# Side-chain replacements in a minibinder against an RNA ligase domain-containing protein

The target was an RNA ligase domain-containing protein: MPRIQLAYPKIPGSKNYPSGRCIAFEKYDGTNLHWVWEFELGWYAFGTRRDRFDFDEKGIADFNAAHPGLEAAATVFQTTFASPLDKLFRENPAYNSPEITVFTEFFGANSFAGMHKPDEPKQLILFDVETNRGIVPPEQFVRDFSDLAIARVVYRGKLTGQFVEYVRTGKYGVAEGVVCKGGSNSADLWMVKIKTNAYMKKLQQAFQDDWENYWE

The starting minibinder was: KFNISEEVKEKMYKVWDDFVAANGDPDDFDSDDVNEFVDILYEELRKEFSKEQANTGVRFIRSL

Every structure and binding outcome here was predicted by computation, not measured at the bench.

## The loop after the first helix, and the aromatic patch

The first variant, D27L, outperformed the starting design in predicted binding. The binder's Asp27 had hydrogen-bonded to the target's Gln208. Leucine instead rested against the target's Leu203, Gln204 and Gln208, keeping a backbone hydrogen bond to Lys195. That helical surface apparently favored nonpolar packing over a carboxylate, and this variant became the running best.

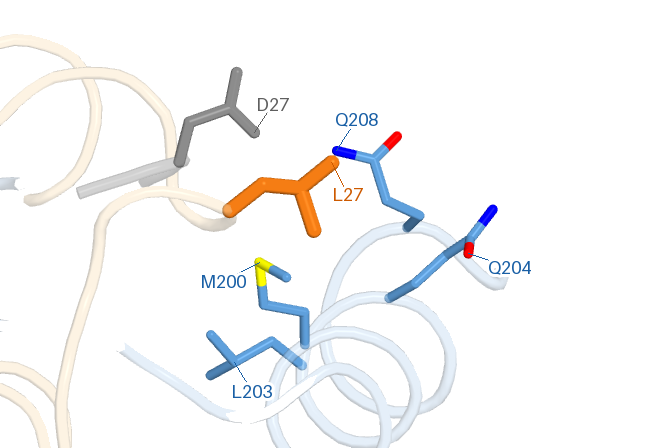
D27L is shown with the old side chain gray, the new one orange, and target residues Met200, Leu203, Gln204 and Gln208 blue. The close-ups each come from a single predicted structure, whose polar contacts are dashed; the discussion ignores those that don't recur across predictions.

The variant pairing L27F with F29E was predicted to bind far less strongly than the running best. Binder residues 27 and 29 had both held the target's Lys195 through their backbones, but this variant could not be placed reliably. Trading an aromatic ring for a charge at 29 may have unsettled the loop, though neither replacement was tested alone.

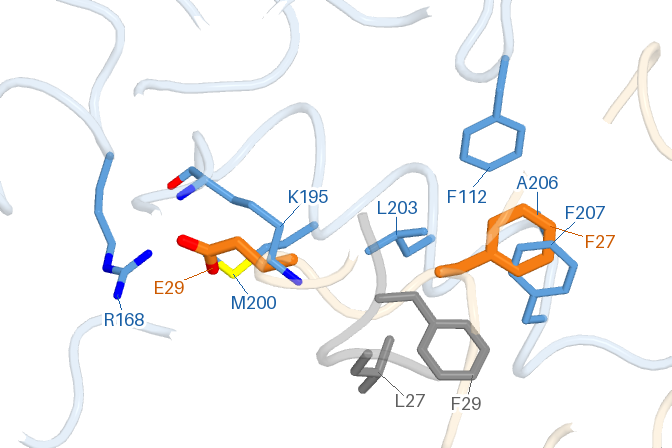
F29E and L27F are laid onto the earlier design's pose, near target Lys195, Met200, Leu203 and Phe207.

Next came M12W with F60L, and computed affinity worsened. The binder's Trp12 reached target Trp211 as well as Trp215, while Leu60 kept phenylalanine's partners, target Trp211, Tyr214 and Trp215. However, the binder's Trp16 lost its contact with Trp211. Redistributing bulk perhaps spoiled the fit around these rings, despite new backbone bonds from the binder's Phe2.

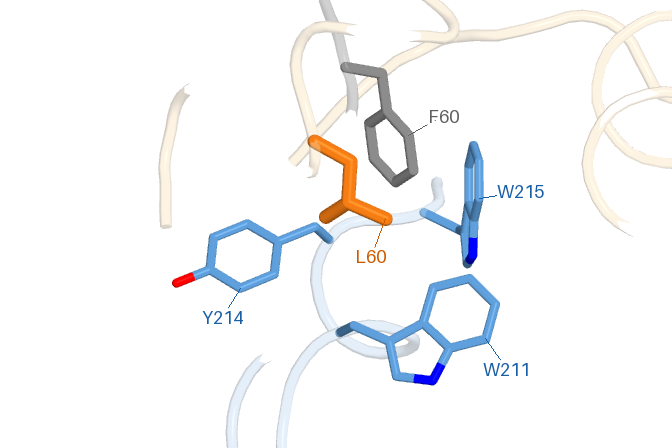
F60L appears beside target Trp211, Tyr214 and Trp215.

Now, when it came to F29R with S31T, predicted binding got far worse. The binder's Ser31 had made hydrogen bonds to target Lys27, Gly30, Glu105, Glu176 and Tyr199, and no dependable pose emerged after the change. Threonine's extra methyl could have crowded that network, or arginine could have been a poor substitute for the binder's Phe29.

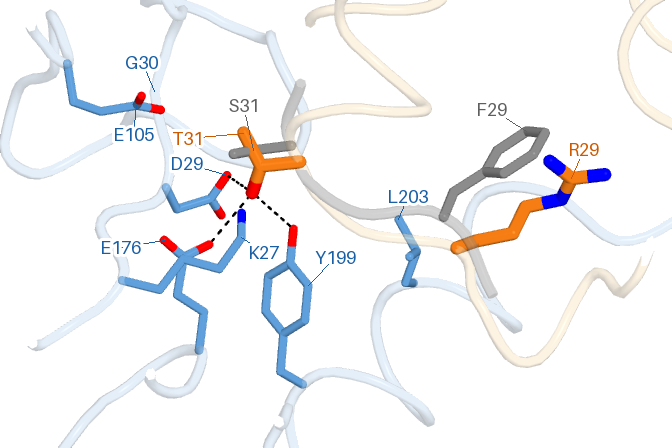
S31T and F29R are drawn with target Lys27, Glu105, Glu176, Tyr199 and Leu203.

## The rim and the polar pocket

Binding was evaluated for K1M, which hurt it in the prediction. The binder's Lys1 had only grazed target Trp215 and Glu216, and methionine found no lasting partner. Some attraction to the glutamate may have been lost, but such faint contacts hardly explained the result.

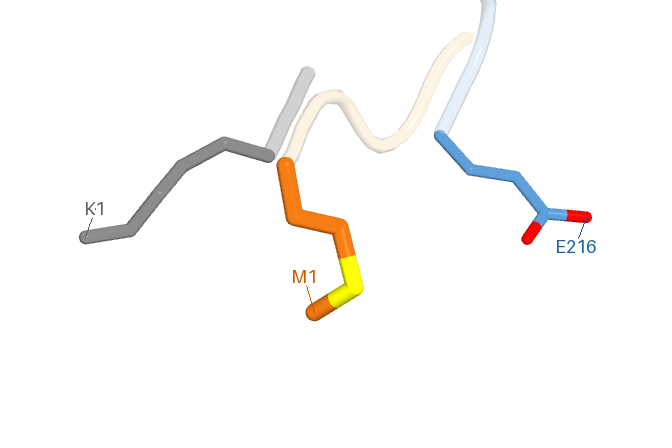
K1M is shown near target Glu216.

It seemed that I40V left predicted affinity about where it was. Ile40, in the binder's second helix, had merely brushed the target's Arg3, and the shorter valine made no consistent contact. A salt bridge from binder Glu43 to Arg3 also disappeared, suggesting that this edge contributed little. The running best kept isoleucine.

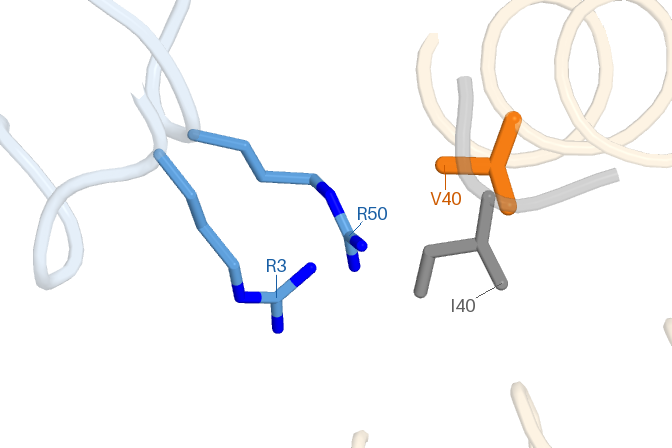
I40V appears with target Arg3 and Arg50.

The N35D variant underperformed the running best in modelled binding. The binder's Asn35 had hydrogen-bonded to target Thr31 and the backbone of Gly30; with aspartate, the binder's placement became uncertain. Aspartate has nearly the same shape but carries a charge and lacks the amide's hydrogen-bond donor, so this site probably preferred a neutral donor.

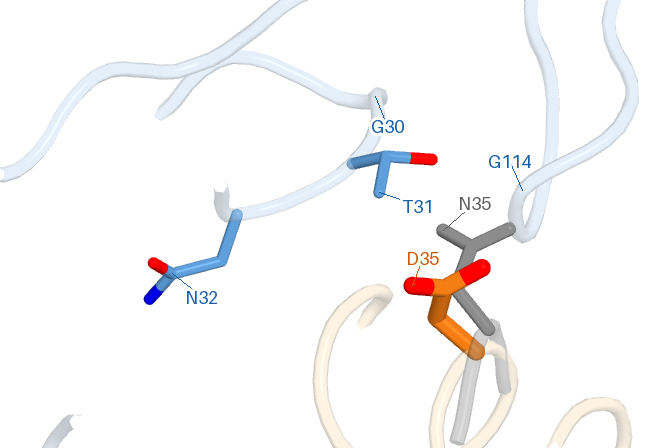
N35D is drawn among target Gly30, Thr31, Asn32 and Gly114.

Assessed next, the Y13D variant was expected to bind about as strongly as the running best. Tyr13, in the binder's first helix, had lain against target Trp211 and Trp215 and hydrogen-bonded to Asp210. Aspartate made only a hydrogen bond to Trp211, while binder Glu36 gained a salt bridge to target Lys10. Either these compensated or the ring mattered less than its contacts implied. Tyrosine stayed.

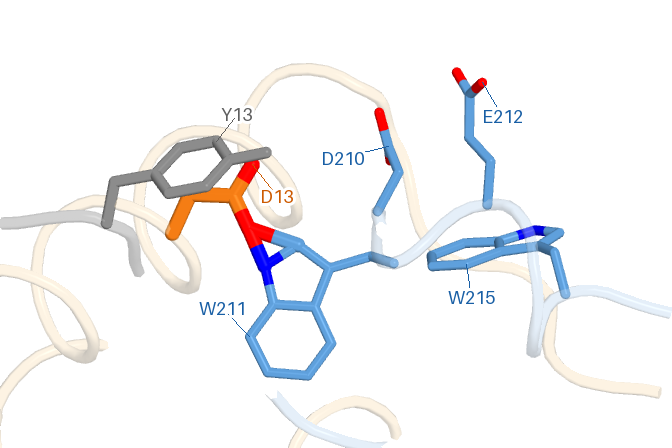
Y13D is shown with target Asp210, Trp211, Glu212 and Trp215.

Then came D28E, and computed affinity was roughly maintained. The binder's Asp28 had bonded to target Lys195 through its backbone, and glutamate did likewise, adding Lys193. With the main chain doing the work, a longer acidic side chain plausibly made little difference. It was not carried forward.

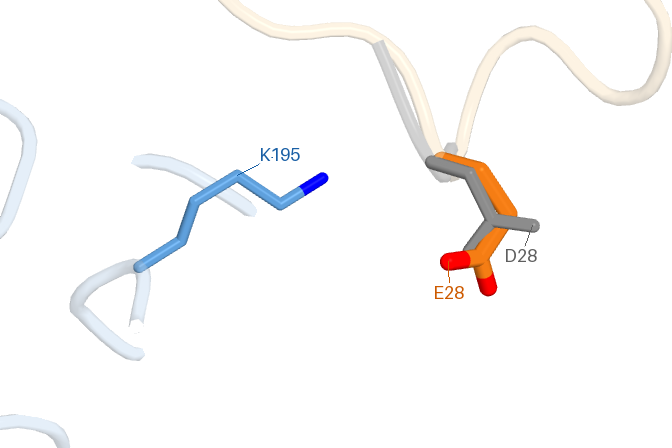
D28E appears beside target Lys195.

When it came to S31L with F60W, predicted binding got much worse, and no trustworthy pose remained. Leucine has no hydroxyl to reproduce the binder Ser31's side-chain bonds in the pocket around target Lys27, Glu105 and Glu176. Tryptophan might also have crowded the target rings that binder Phe60 had touched. Both variants altering Ser31 had fared very badly, although each carried a second replacement.

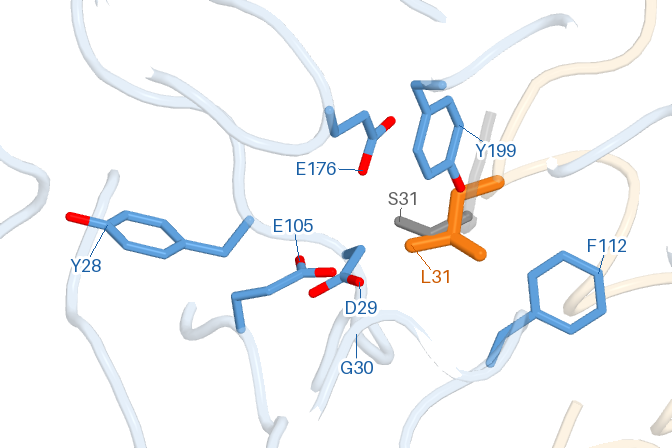
S31L is drawn among target Tyr28, Asp29, Glu105, Glu176 and Tyr199.

## Around the target's Phe207

Binding was evaluated for W16R, which helped it greatly in the prediction. The binder's Trp16 had leaned on target Phe207 and Trp211. Arginine kept both contacts and added hydrogen bonds to the backbone of target Ala206 and Asp209, where a helix gave way to a loop.

Why might arginine have suited that spot? Its long stem can lie against rings while its charged tip donates hydrogen bonds to the carbonyls exposed at a helix's end. Binder Phe19 and Val20 also gained contact with target Phe207, and binder Pro26 with target Gln208, although some contacts elsewhere lapsed. W16R joined D27L in the running best.

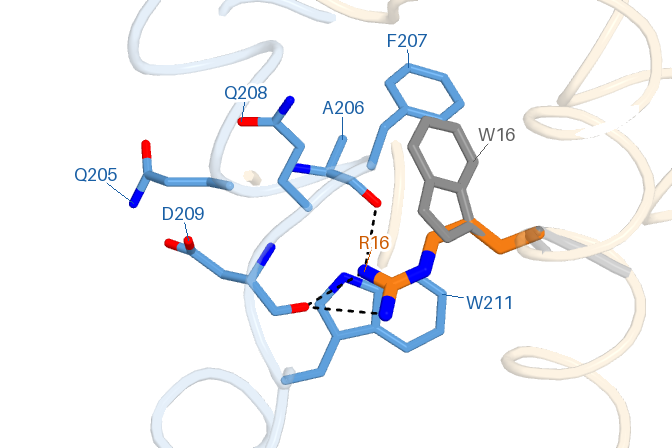
W16R is shown with the old binder laid onto the new pose, near target Ala206, Phe207, Asp209 and Trp211.

It seemed that D28E with F37D left predicted affinity far lower. The binder's Phe37 had rested against target Phe207, and the variant had no reliable bound arrangement. Since D28E alone had been tolerated on the previous running best, suspicion fell on F37D, which put a charge where two nonpolar rings had met.

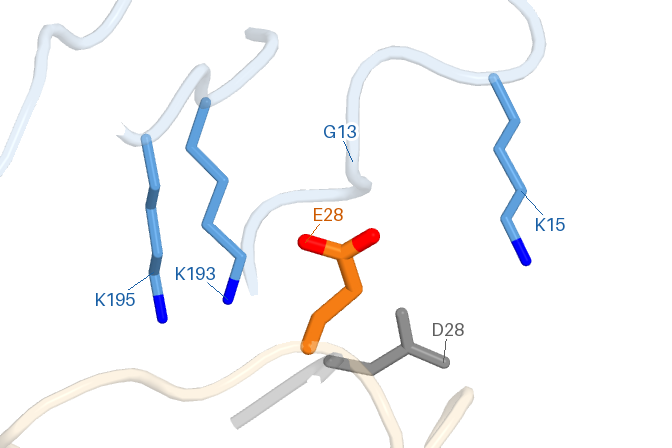
D28E appears with target Gly13, Lys15, Lys193 and Lys195.

The combination of L27F and L64F roughly matched the running best in modelled binding. At binder position 27, phenylalanine kept target Met200 and Lys195 but lost Gln204. At 64, it added target Gln205 and Trp211 to leucine's partners. Both sites appeared to accept a larger nonpolar group, though opposing effects could have cancelled. Neither replacement was kept, but the result pointed toward F29E as the trouble in the earlier L27F pair.

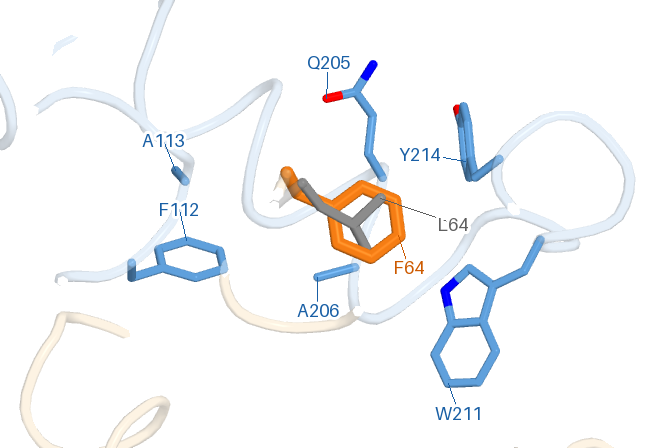
L64F is drawn beside target Gln205, Ala206, Trp211 and Tyr214.

The variant with K9F and V34F was predicted to bind less strongly than the running best. Binder position 9 now touched target Trp211 as well as Trp215, and position 34 added target Ala206 to Phe112 and Phe207. Yet binder Phe2 and Met12 lost contacts with target Trp215, and binder Tyr13 lost its bond to target Asp210. The added bulk may have displaced its neighbors.

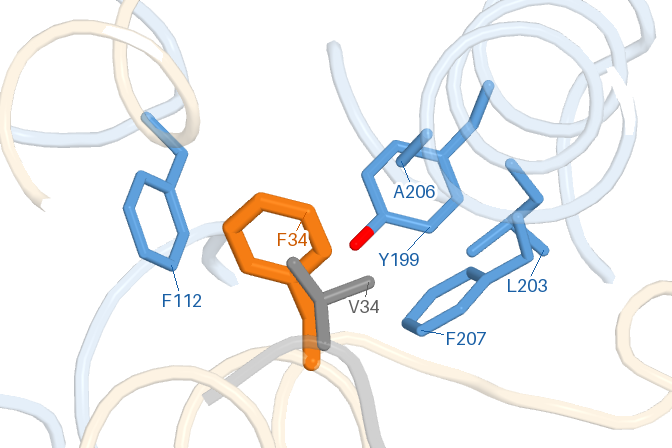
V34F is shown among target Phe112, Tyr199, Leu203, Ala206 and Phe207.

## The polar face of the second helix

Next came N35S with D39Q, and computed affinity improved. The binder's Ser35 preserved asparagine's hydrogen bond to the backbone of target Gly30 and nestled against Thr31. Binder Asp39 had lacked a stable partner in the running best, whereas glutamine hydrogen-bonded to target Thr48 and Asp51 and touched His67. A longer, neutral amide plausibly suited Asp51 better than another acid had, but the two replacements were not separated. Both were kept.

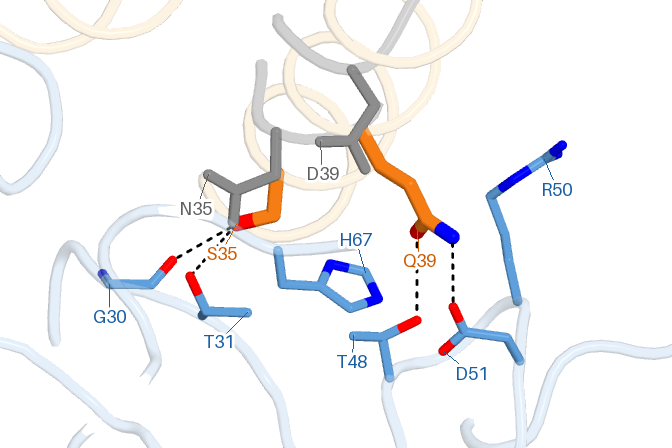
D39Q and N35S appear with target Gly30, Thr31, Thr48, Asp51 and His67.

## The interface as a whole

The best design overall carried W16R, D27L, N35S and D39Q, and its predicted binding was far better than the start's.

Its sequence was: KFNISEEVKEKMYKVRDDFVAANGDPLDFDSDDVSEFVQILYEELRKEFSKEQANTGVRFIRSL

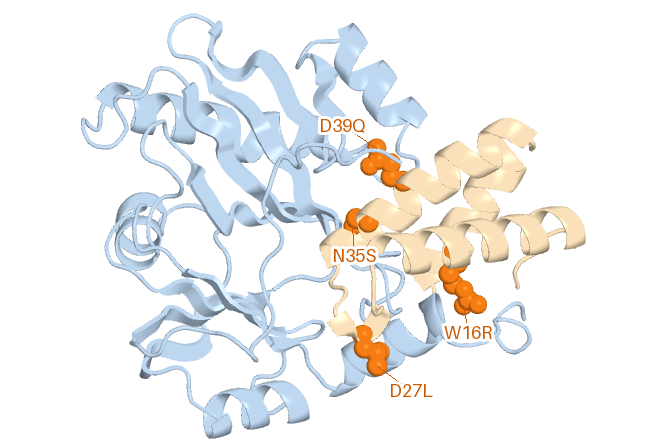
The final complex is shown with the target pale blue, the binder pale orange, and side chains differing from the start as orange spheres.

So what did this target want? Around its Phe207, Trp211 and Trp215, the predictions favored nonpolar packing supplemented by hydrogen bonds to backbone. The clearest cases were arginine at binder position 16, which supplied both, and leucine over aspartate at 27. Variants with paired replacements suggested, less directly, keeping the binder's Phe29, Phe37 and Phe60 and avoiding extra bulk at 9, 12 and 34.

On the polar face, the predictions favored neutral hydrogen-bonding side chains on the binder: a small serine at 31, and serine at 35 together with glutamine at 39. Binder positions 13, 28 and 40 tolerated the single replacements tried, while lysine was preferred to methionine at 1. Above all, the predictions disfavored designs with a charge at 29 or 37 or a larger side chain at 31, and, less severely, an acid at 35.